The target is a putative beta-lactamase-inhibitor-like, PepSY-like domain-containing protein from Flavihumibacter sp. ZG627.

Its sequence, which may cover a single domain, is: MSDHEKYEKKEQGIPWVVKQAFNKQYPTATARWEKEDGKYEANFNYLNHKMSVSFEENGNLIESEVEIKNAELPSSALKYIDDHFKGATIKESAKITKVNGEINYEAEVKGKDLIFDASGKFLKEIED

The starting design is a 63-residue minibinder: MSEELAALFSLIVALFLAYSQGDRAEFERVVREFRALPASEATREPRRNAEEQIEEYRRELDQ

Predicted complex (target, then binder):
């Protein structure tokens, strides 16, 4: 990418190719952008869902995250949370679709993000 | 990343959104578009994963 093209897309430091990829996929949406470790996340509302889509610097898709109701988590994920975090409130739940088609589920509990696979098997926890 | 994988990804997300809204007409439209995409080695596994999701969504919509 030339320096000239970077100047045309200098708002928030988001590469033009990333903004172009987002606008192609969600032409009517307005995103709030975040940058983290060379990745770019568009946060927006779409069809009555809070969602985000993440891109690499070159515009390649990484994954999407769609906020879901807690009841939409797999039953085994809900059981895991009940067993390991008794009485805790699930503050936020999401369905993650990775570019390779893999599905994960995320639940925020007690300041941690719990990640489950598509069947609801616990994979890992991420500290906030 | 191939344009085929990006198109498939877009449709996989659209399937969930249509299902979540209870919009059966849109869901079936997206299923048709999903199945019209050319098969390739790069899309083999994500396509298989998505077909499993489509069956699960359809069962729940039929309830």
């Amino acid at each position: 990418m030339s320096d000239h093209e970077k100047y045309e897309k200098k708002e928030q430091g988001i590469p033009w190719v990333v903004k172009q990829a987002f606008n192609k996929q969600y032409p009517t949406a307005t995103a709030r952008w975040e940058k983290e470790d060379g990745k770019y996340e568009a946060n927006f509302n779409y069809l009555n869902h809070k969602m985000s889509v993440s891109f690499e610097e070159n515009g390649n898709l990484i994954e999407s995250e769609v906020e879901i109701k807690n009841a939409e988590l797999p039953s085994s994920a809900l059981k895991y949370i009940d067993d390991h975090f008794k009485g805790a409130t699930i503050k936020e739940s999401a369905k993650i679709t990775k570019v390779n088609g893999e599905i994960n589920y995320e639940a925020e509990v007690k300041g941690k993000d719990l990640i489950f696979d598509a069947s609801g098997k616990f994979l890992k926890e991420i500290e906030d | 990343m191939s344009e085929e994988l990006a198109a498939l990804f877009s449709l996989i997300v659209a399937l969930f959104l249509a299902y979540s809204q209870g919009d059966r007409a849109e869901f079936e439209r997206v299923v048709r578009e999903f199945r019209a995409l050319p098969a390739s080695e790069a899309t083999r596994e994500p396509r298989r994963n998505a077909e499993e999701q489509i069956e699960e969504y359809r069962r729940e919509l039929d309830q």

The site spans the target's strands, including Met51, Ser64, Val66, Lys95 and Thr97, together with loop residues such as Leu61 and Asn100 and the helical residues Lys24, Gln25 and Glu72. The binder meets it mainly with helices 1 and 3. All structures here are predicted, and every effect is computed from them rather than measured. Each variant makes substitutions in the template, the best binder so far.

The first variant, P46A, replaces a helix 3 proline that rests against the target's Asn100. The predicted effect is positive, and the variant becomes the template. Ala46 keeps the contact and adds a backbone-to-backbone hydrogen bond with Asn100. Unlike proline, alanine has an amide hydrogen to donate, which may explain the gain.

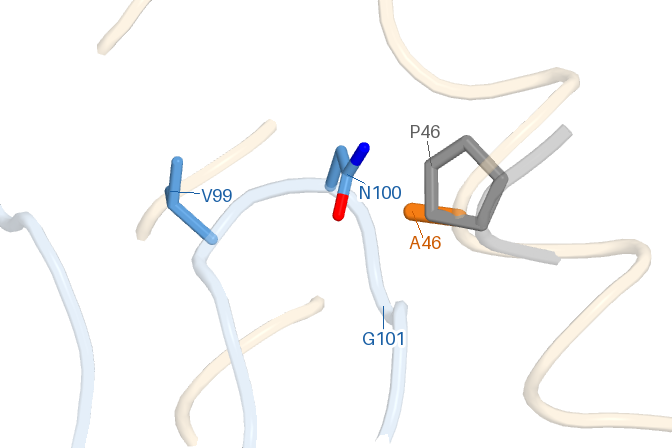
P46A is shown beside the target's Val99, Asn100 and Gly101, with the old side chain gray, the new one orange and target residues blue. Throughout, dashed lines are the polar contacts of just the one model drawn; some don't hold up in repeat predictions, and the text doesn't count them.

A6L enlarges a helix 1 alanine that only grazes the target's Gln25 and Leu61. It comes out behind in the prediction and is dropped. The leucine does settle against Leu61, so the contacts leave the loss unexplained.

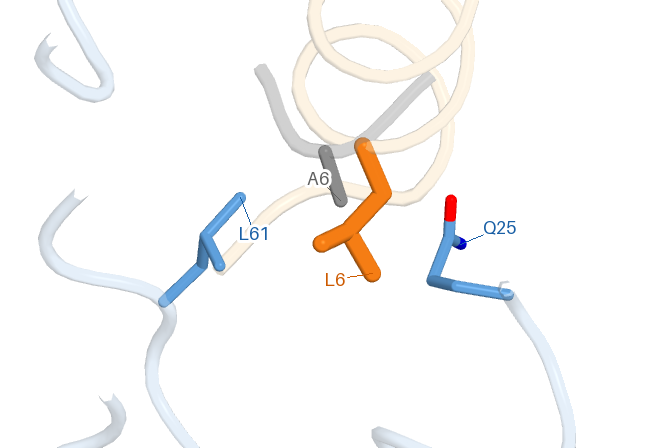
A6L is shown with the target's Gln25 and Leu61.

S10P/V13I/Y19F alters three loosely engaged positions in helix 1. Ser10 lies by the target's Gln25, Val13 skims the target's Tyr26, Met51, Ser64 and Thr97, and Tyr19 has no lasting partner. The modelled interface improves greatly, and all three substitutions are carried forward. Pro10 now presses on Gln25, and Ile13 on Met51, Ser64 and Thr97, while Phe19 remains unengaged. The binder's Ser20 also gains a hydrogen bond to the target's Glu72. Isoleucine's extra carbon plausibly fills space over the strands, but no substitution can be credited alone.

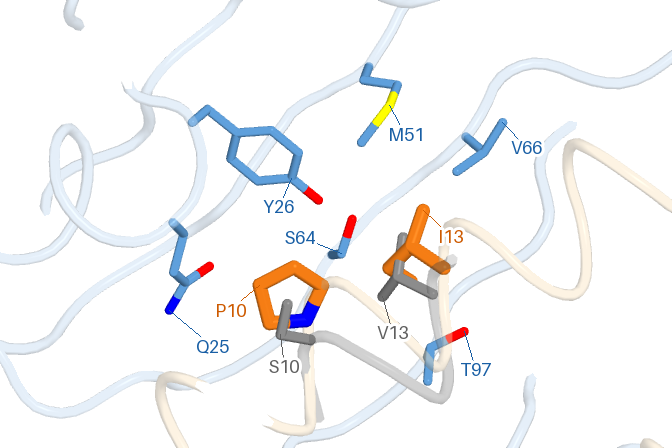
V13I and S10P appear among the target's Gln25, Met51, Ser64 and Thr97.

E3M removes a glutamate that forms a salt bridge with the target's Lys24. The calculation disfavors it, so Glu3 stays. Methionine hardly reaches the lysine, and a new contact between the binder's Met1 and the target's Val99 apparently cannot replace the charge pair.

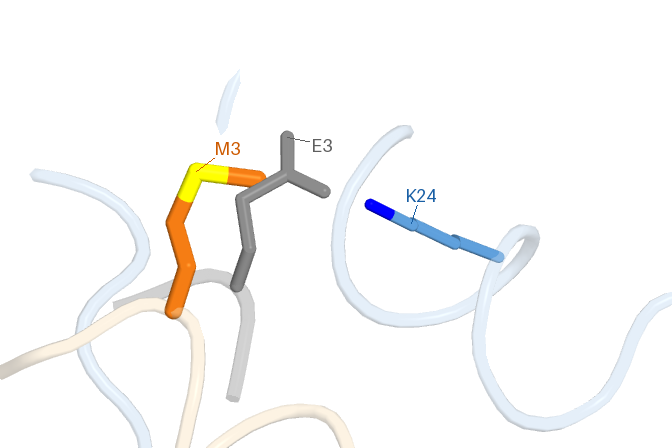
E3M is shown next to the target's Lys24.

In helix 3, Q53A shortens a glutamine that hydrogen-bonds to the target's Lys95 and leans on its Ile103. The predicted effect is strongly negative, and the template is unchanged. Ala53 makes no consistent contact, suggesting that both the reach and the polar tip of glutamine are useful here.

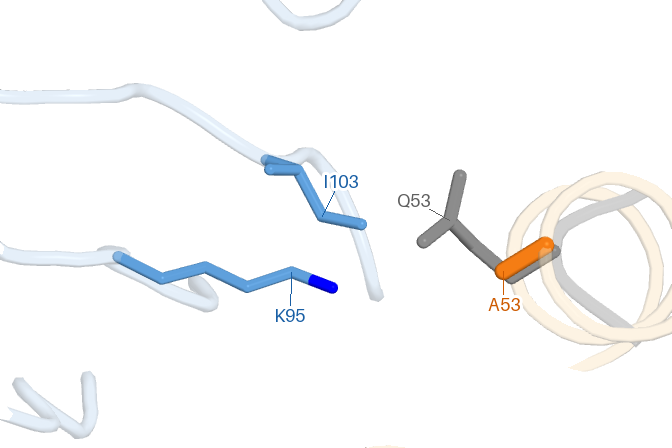
Q53A is shown with the target's Lys95 and Ile103.

F9Q/F16I/L17N changes three hydrophobic residues along helix 1. Phe9 sits among the target's Leu61, Glu63, Ser64, Thr97, Lys98 and Val99. Phe16 covers the target's Val66, Ile68 and Lys95, and Leu17 its Tyr46, Leu47 and His49. The variant falls far behind in the prediction and is set aside. It cannot be placed reliably on the target, perhaps because two polar amides now interrupt the helix's nonpolar face.

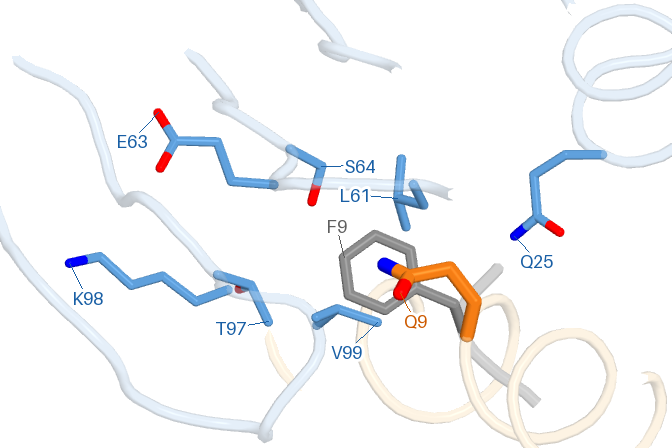
F9Q appears with target residues including Leu61, Ser64, Thr97 and Val99.

F9L/L17K/E45K changes Phe9 and Leu17 at those same patches, along with Glu45, which touches the target's Asn100. The modelled interface deteriorates sharply, and nothing is kept. The binder's position is too uncertain for contacts to be read. A smaller residue at position 9 and a charge at position 17 are both plausible causes.

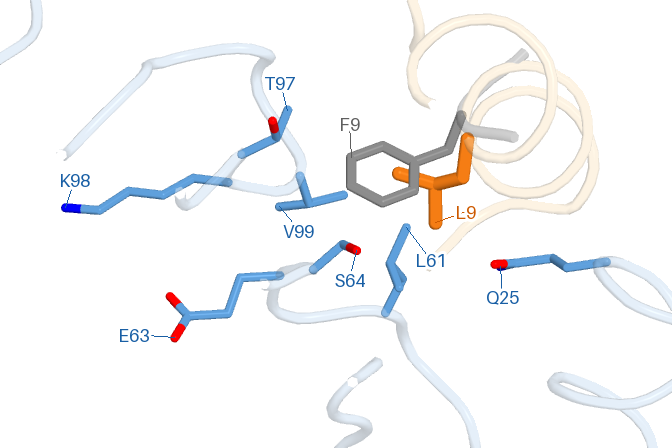
F9L is laid onto the template's pose near the target's Leu61, Thr97 and Val99.

In A6L/I13E/S20E, the residues replaced are Ala6, which brushes the target's Lys24 and Gln25; Ile13, seated on its Met51, Ser64 and Thr97; and Ser20, bonded to its Glu72. The calculation strongly disfavors the combination, and the template stands. Glu13 hydrogen-bonds to the target's Gln25, Tyr26 and Ser64, Glu20 lies near the like-charged Glu72, and Leu6 contributes little contact. The binder also loses its Glu3 salt bridge and the links from Glu45 and Asn49 to the target's Asn100. Burying a charge at position 13 may cost more than the new bonds repay, though the three effects cannot be separated.

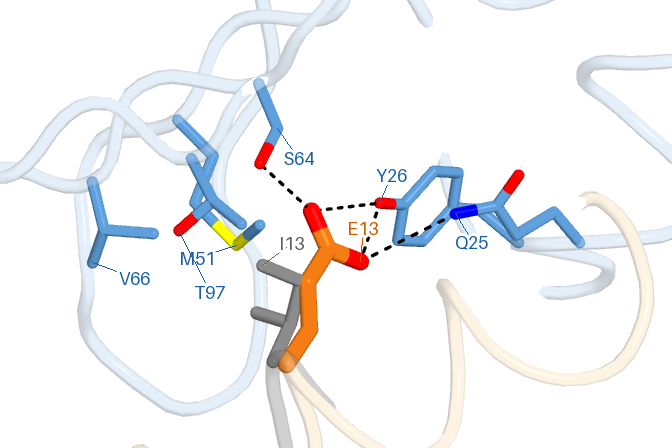
I13E is shown with the target's Gln25, Tyr26, Met51 and Ser64.

I13R changes only the isoleucine lying over the target's Met51, Ser64 and Thr97. It comes out far behind in the prediction, so Ile13 remains. No dependable binding arrangement emerges, probably because a long, charged side chain fits poorly where a compact nonpolar one sat.

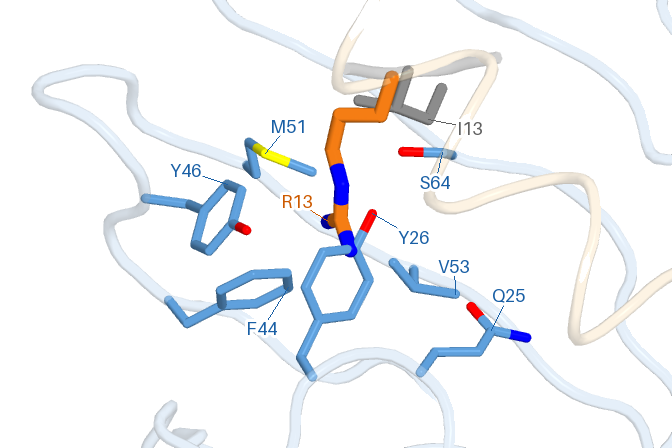
I13R is laid onto the template's pose near the target's Tyr26, Phe44, Tyr46 and Met51.

F9D/L17Y/A46Y replaces Phe9 beside the target's Leu61 and Thr97, Leu17 beside its Leu47 and His49, and Ala46 at its Asn100. The predicted effect is large and negative, and the variant is discarded. The binder has no well-defined placement. Aspartate in a largely nonpolar patch is a likely contributor, although either tyrosine could also crowd the interface.

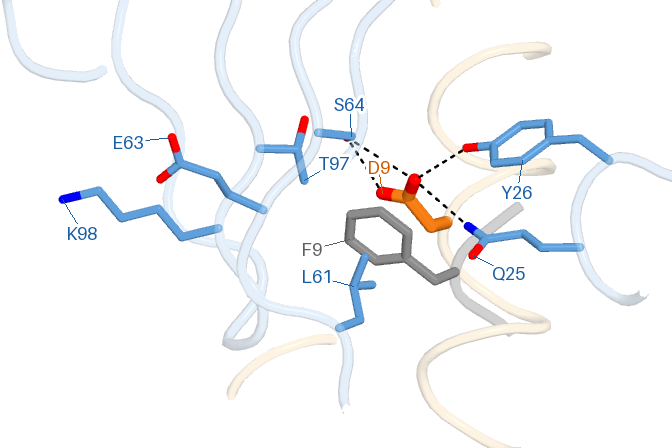
F9D appears with the target's Leu61, Glu63, Ser64 and Thr97.

E45L puts leucine in place of the glutamate resting on the target's Asn100. The modelled interface deteriorates, and Glu45 is retained. Leucine touches the same residue, so the contacts give no clear reason, though a polar neighbor may suit asparagine better.

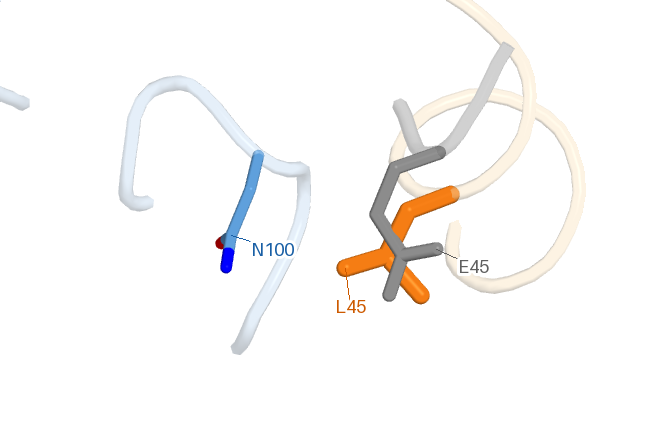
E45L is shown beside the target's Asn100.

P10M/F16Y/S20P alters Pro10, which meets the target's Gln25; Phe16, on its Val66, Ile68 and Lys95; and Ser20, the partner of its Glu72. This variant is heavily disfavored by the calculation and is not adopted. Its orientation on the target is unresolved. Proline late in helix 1 could distort the backbone, and the tyrosine hydroxyl could be hard to bury.

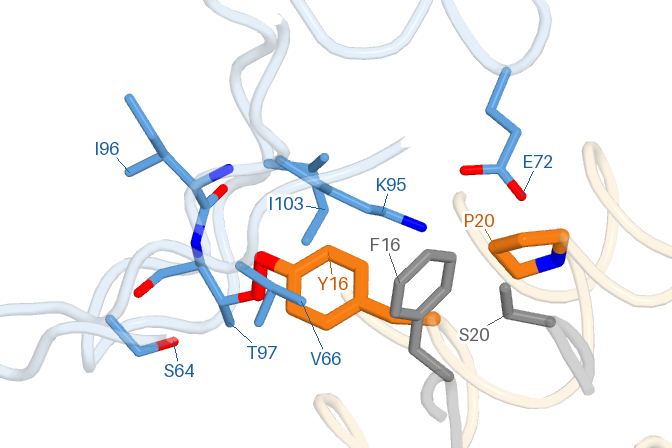
F16Y and S20P appear with the target's Val66, Glu72 and Lys95.

S20D exchanges the serine bonded to the target's Glu72 for aspartate. It comes out ahead in the prediction and becomes the template. Asp20 hydrogen-bonds to the target's His49, and the binder's Leu17 gains contact with the target's Val66. These gains seem to outweigh the nearby negative charge of Glu72. The longer glutamate tried earlier, alongside other substitutions, met that charge without making the histidine bond.

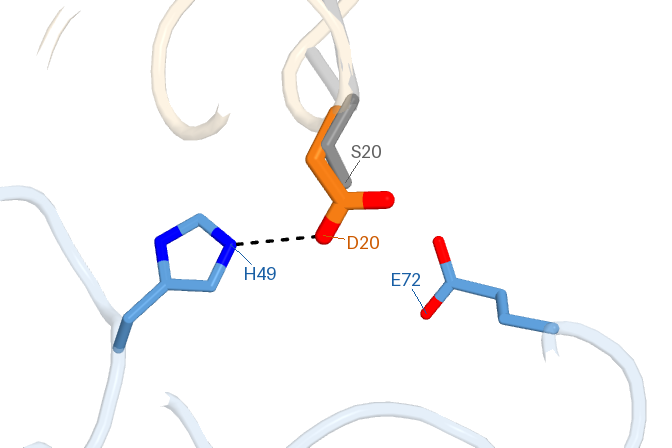
S20D is shown with the target's His49 and Glu72.

F9L, now made alone, replaces the ring that contacts the target's Leu61, Glu63, Ser64, Thr97 and Val99. The modelled interface deteriorates markedly, so Phe9 stays. Leucine keeps only Leu61. The binder's Ala6 and Ile13 pick up contacts while its Met1, Leu17 and Gln21 lose some, suggesting that the broad ring helps seat the whole helix.

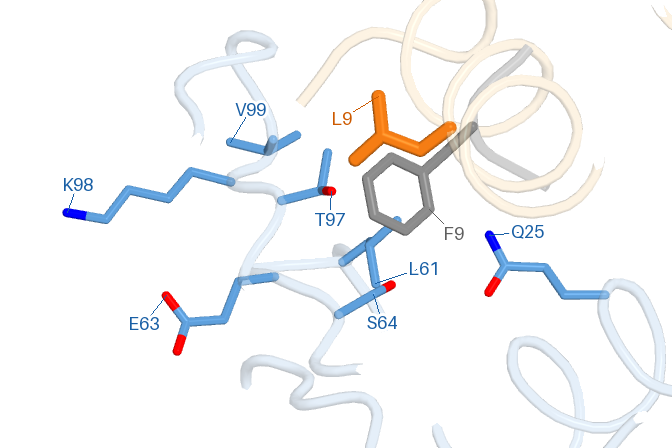
F9L appears among the target's Leu61, Glu63, Ser64, Thr97 and Val99.

M1S changes the binder's first residue, which lies against the target's Asn60 and Leu61 and bonds to Asn60 through its backbone. The predicted effect is about neutral, and the template keeps Met1. Serine holds no lasting contact, so these terminal interactions probably add little.

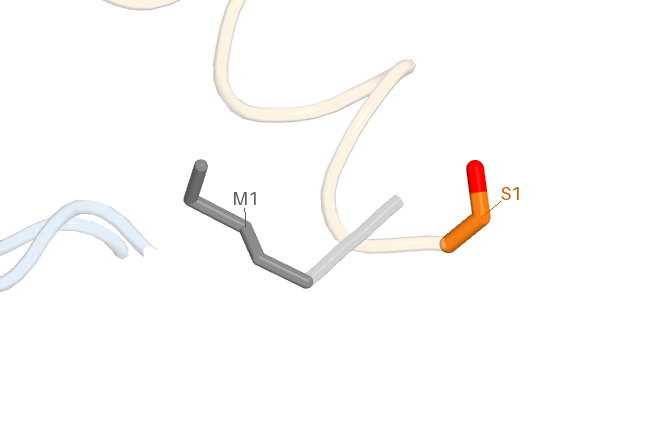
M1S is shown with the template laid onto the variant's pose.

F9I/P10A/I13A trims Phe9 from the patch around the target's Leu61, Pro10 from its Gln25, and Ile13 from its Met51, Ser64 and Thr97. The prediction puts the variant far behind, and it is rejected. No trustworthy complex results, as might be expected when neighboring side chains all lose bulk.

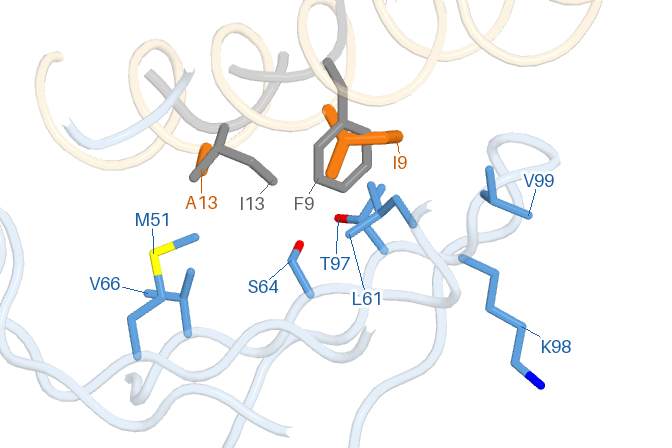
F9I and I13A appear with the target's Met51, Leu61, Ser64 and Thr97.

E3R reverses the charge of the glutamate paired with the target's Lys24. The predicted effect is negative, leaving the template as it is. Arg3 finds no stable partner, and the binder's Ile13 loses touch with the target's Met51. As with methionine, the missing salt bridge is the likely cause.

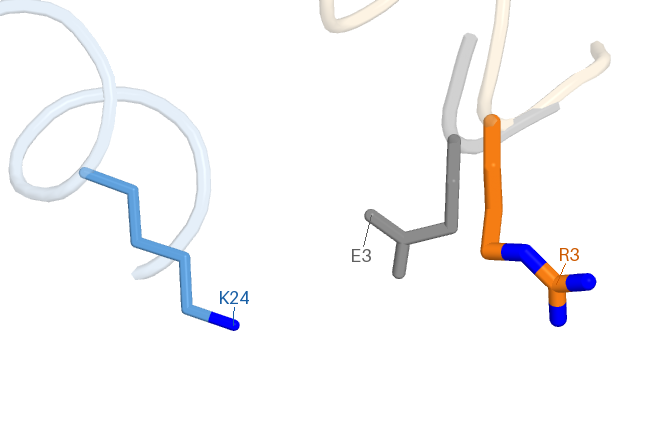
E3R is shown beside the target's Lys24.

The best design carries S10P/V13I/Y19F/S20D/P46A and comes out far ahead of the start in the prediction, with a confidently modelled interface.

Its sequence is: MSEELAALFPLIIALFLAFDQGDRAEFERVVREFRALPASEATREARRNAEEQIEEYRRELDQ

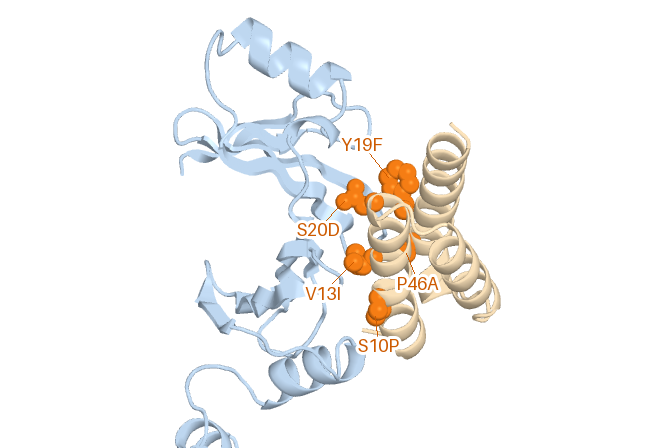
The final complex is shown with the target pale blue, the binder pale orange and the side chains that differ from the start as orange spheres.

Against this target, the predictions favor a nonpolar face on the binder's helix 1, with a broad aromatic ring at position 9 and a branched hydrophobic residue such as isoleucine at 13. Pro10, Phe16 and Leu17 extend that face, although they are tested only in combinations. Around it, the calculation prefers specific polar partners: Glu3 for the target's Lys24, Asp20 for its His49 and Gln53 for its Lys95. Beside the target's Asn100, it favors glutamate over leucine at binder position 45, and alanine, with its backbone free to bond, over proline at 46. The changes to avoid are shrinking or charging the hydrophobic face, removing those polar partners, and enlarging Ala6 to leucine.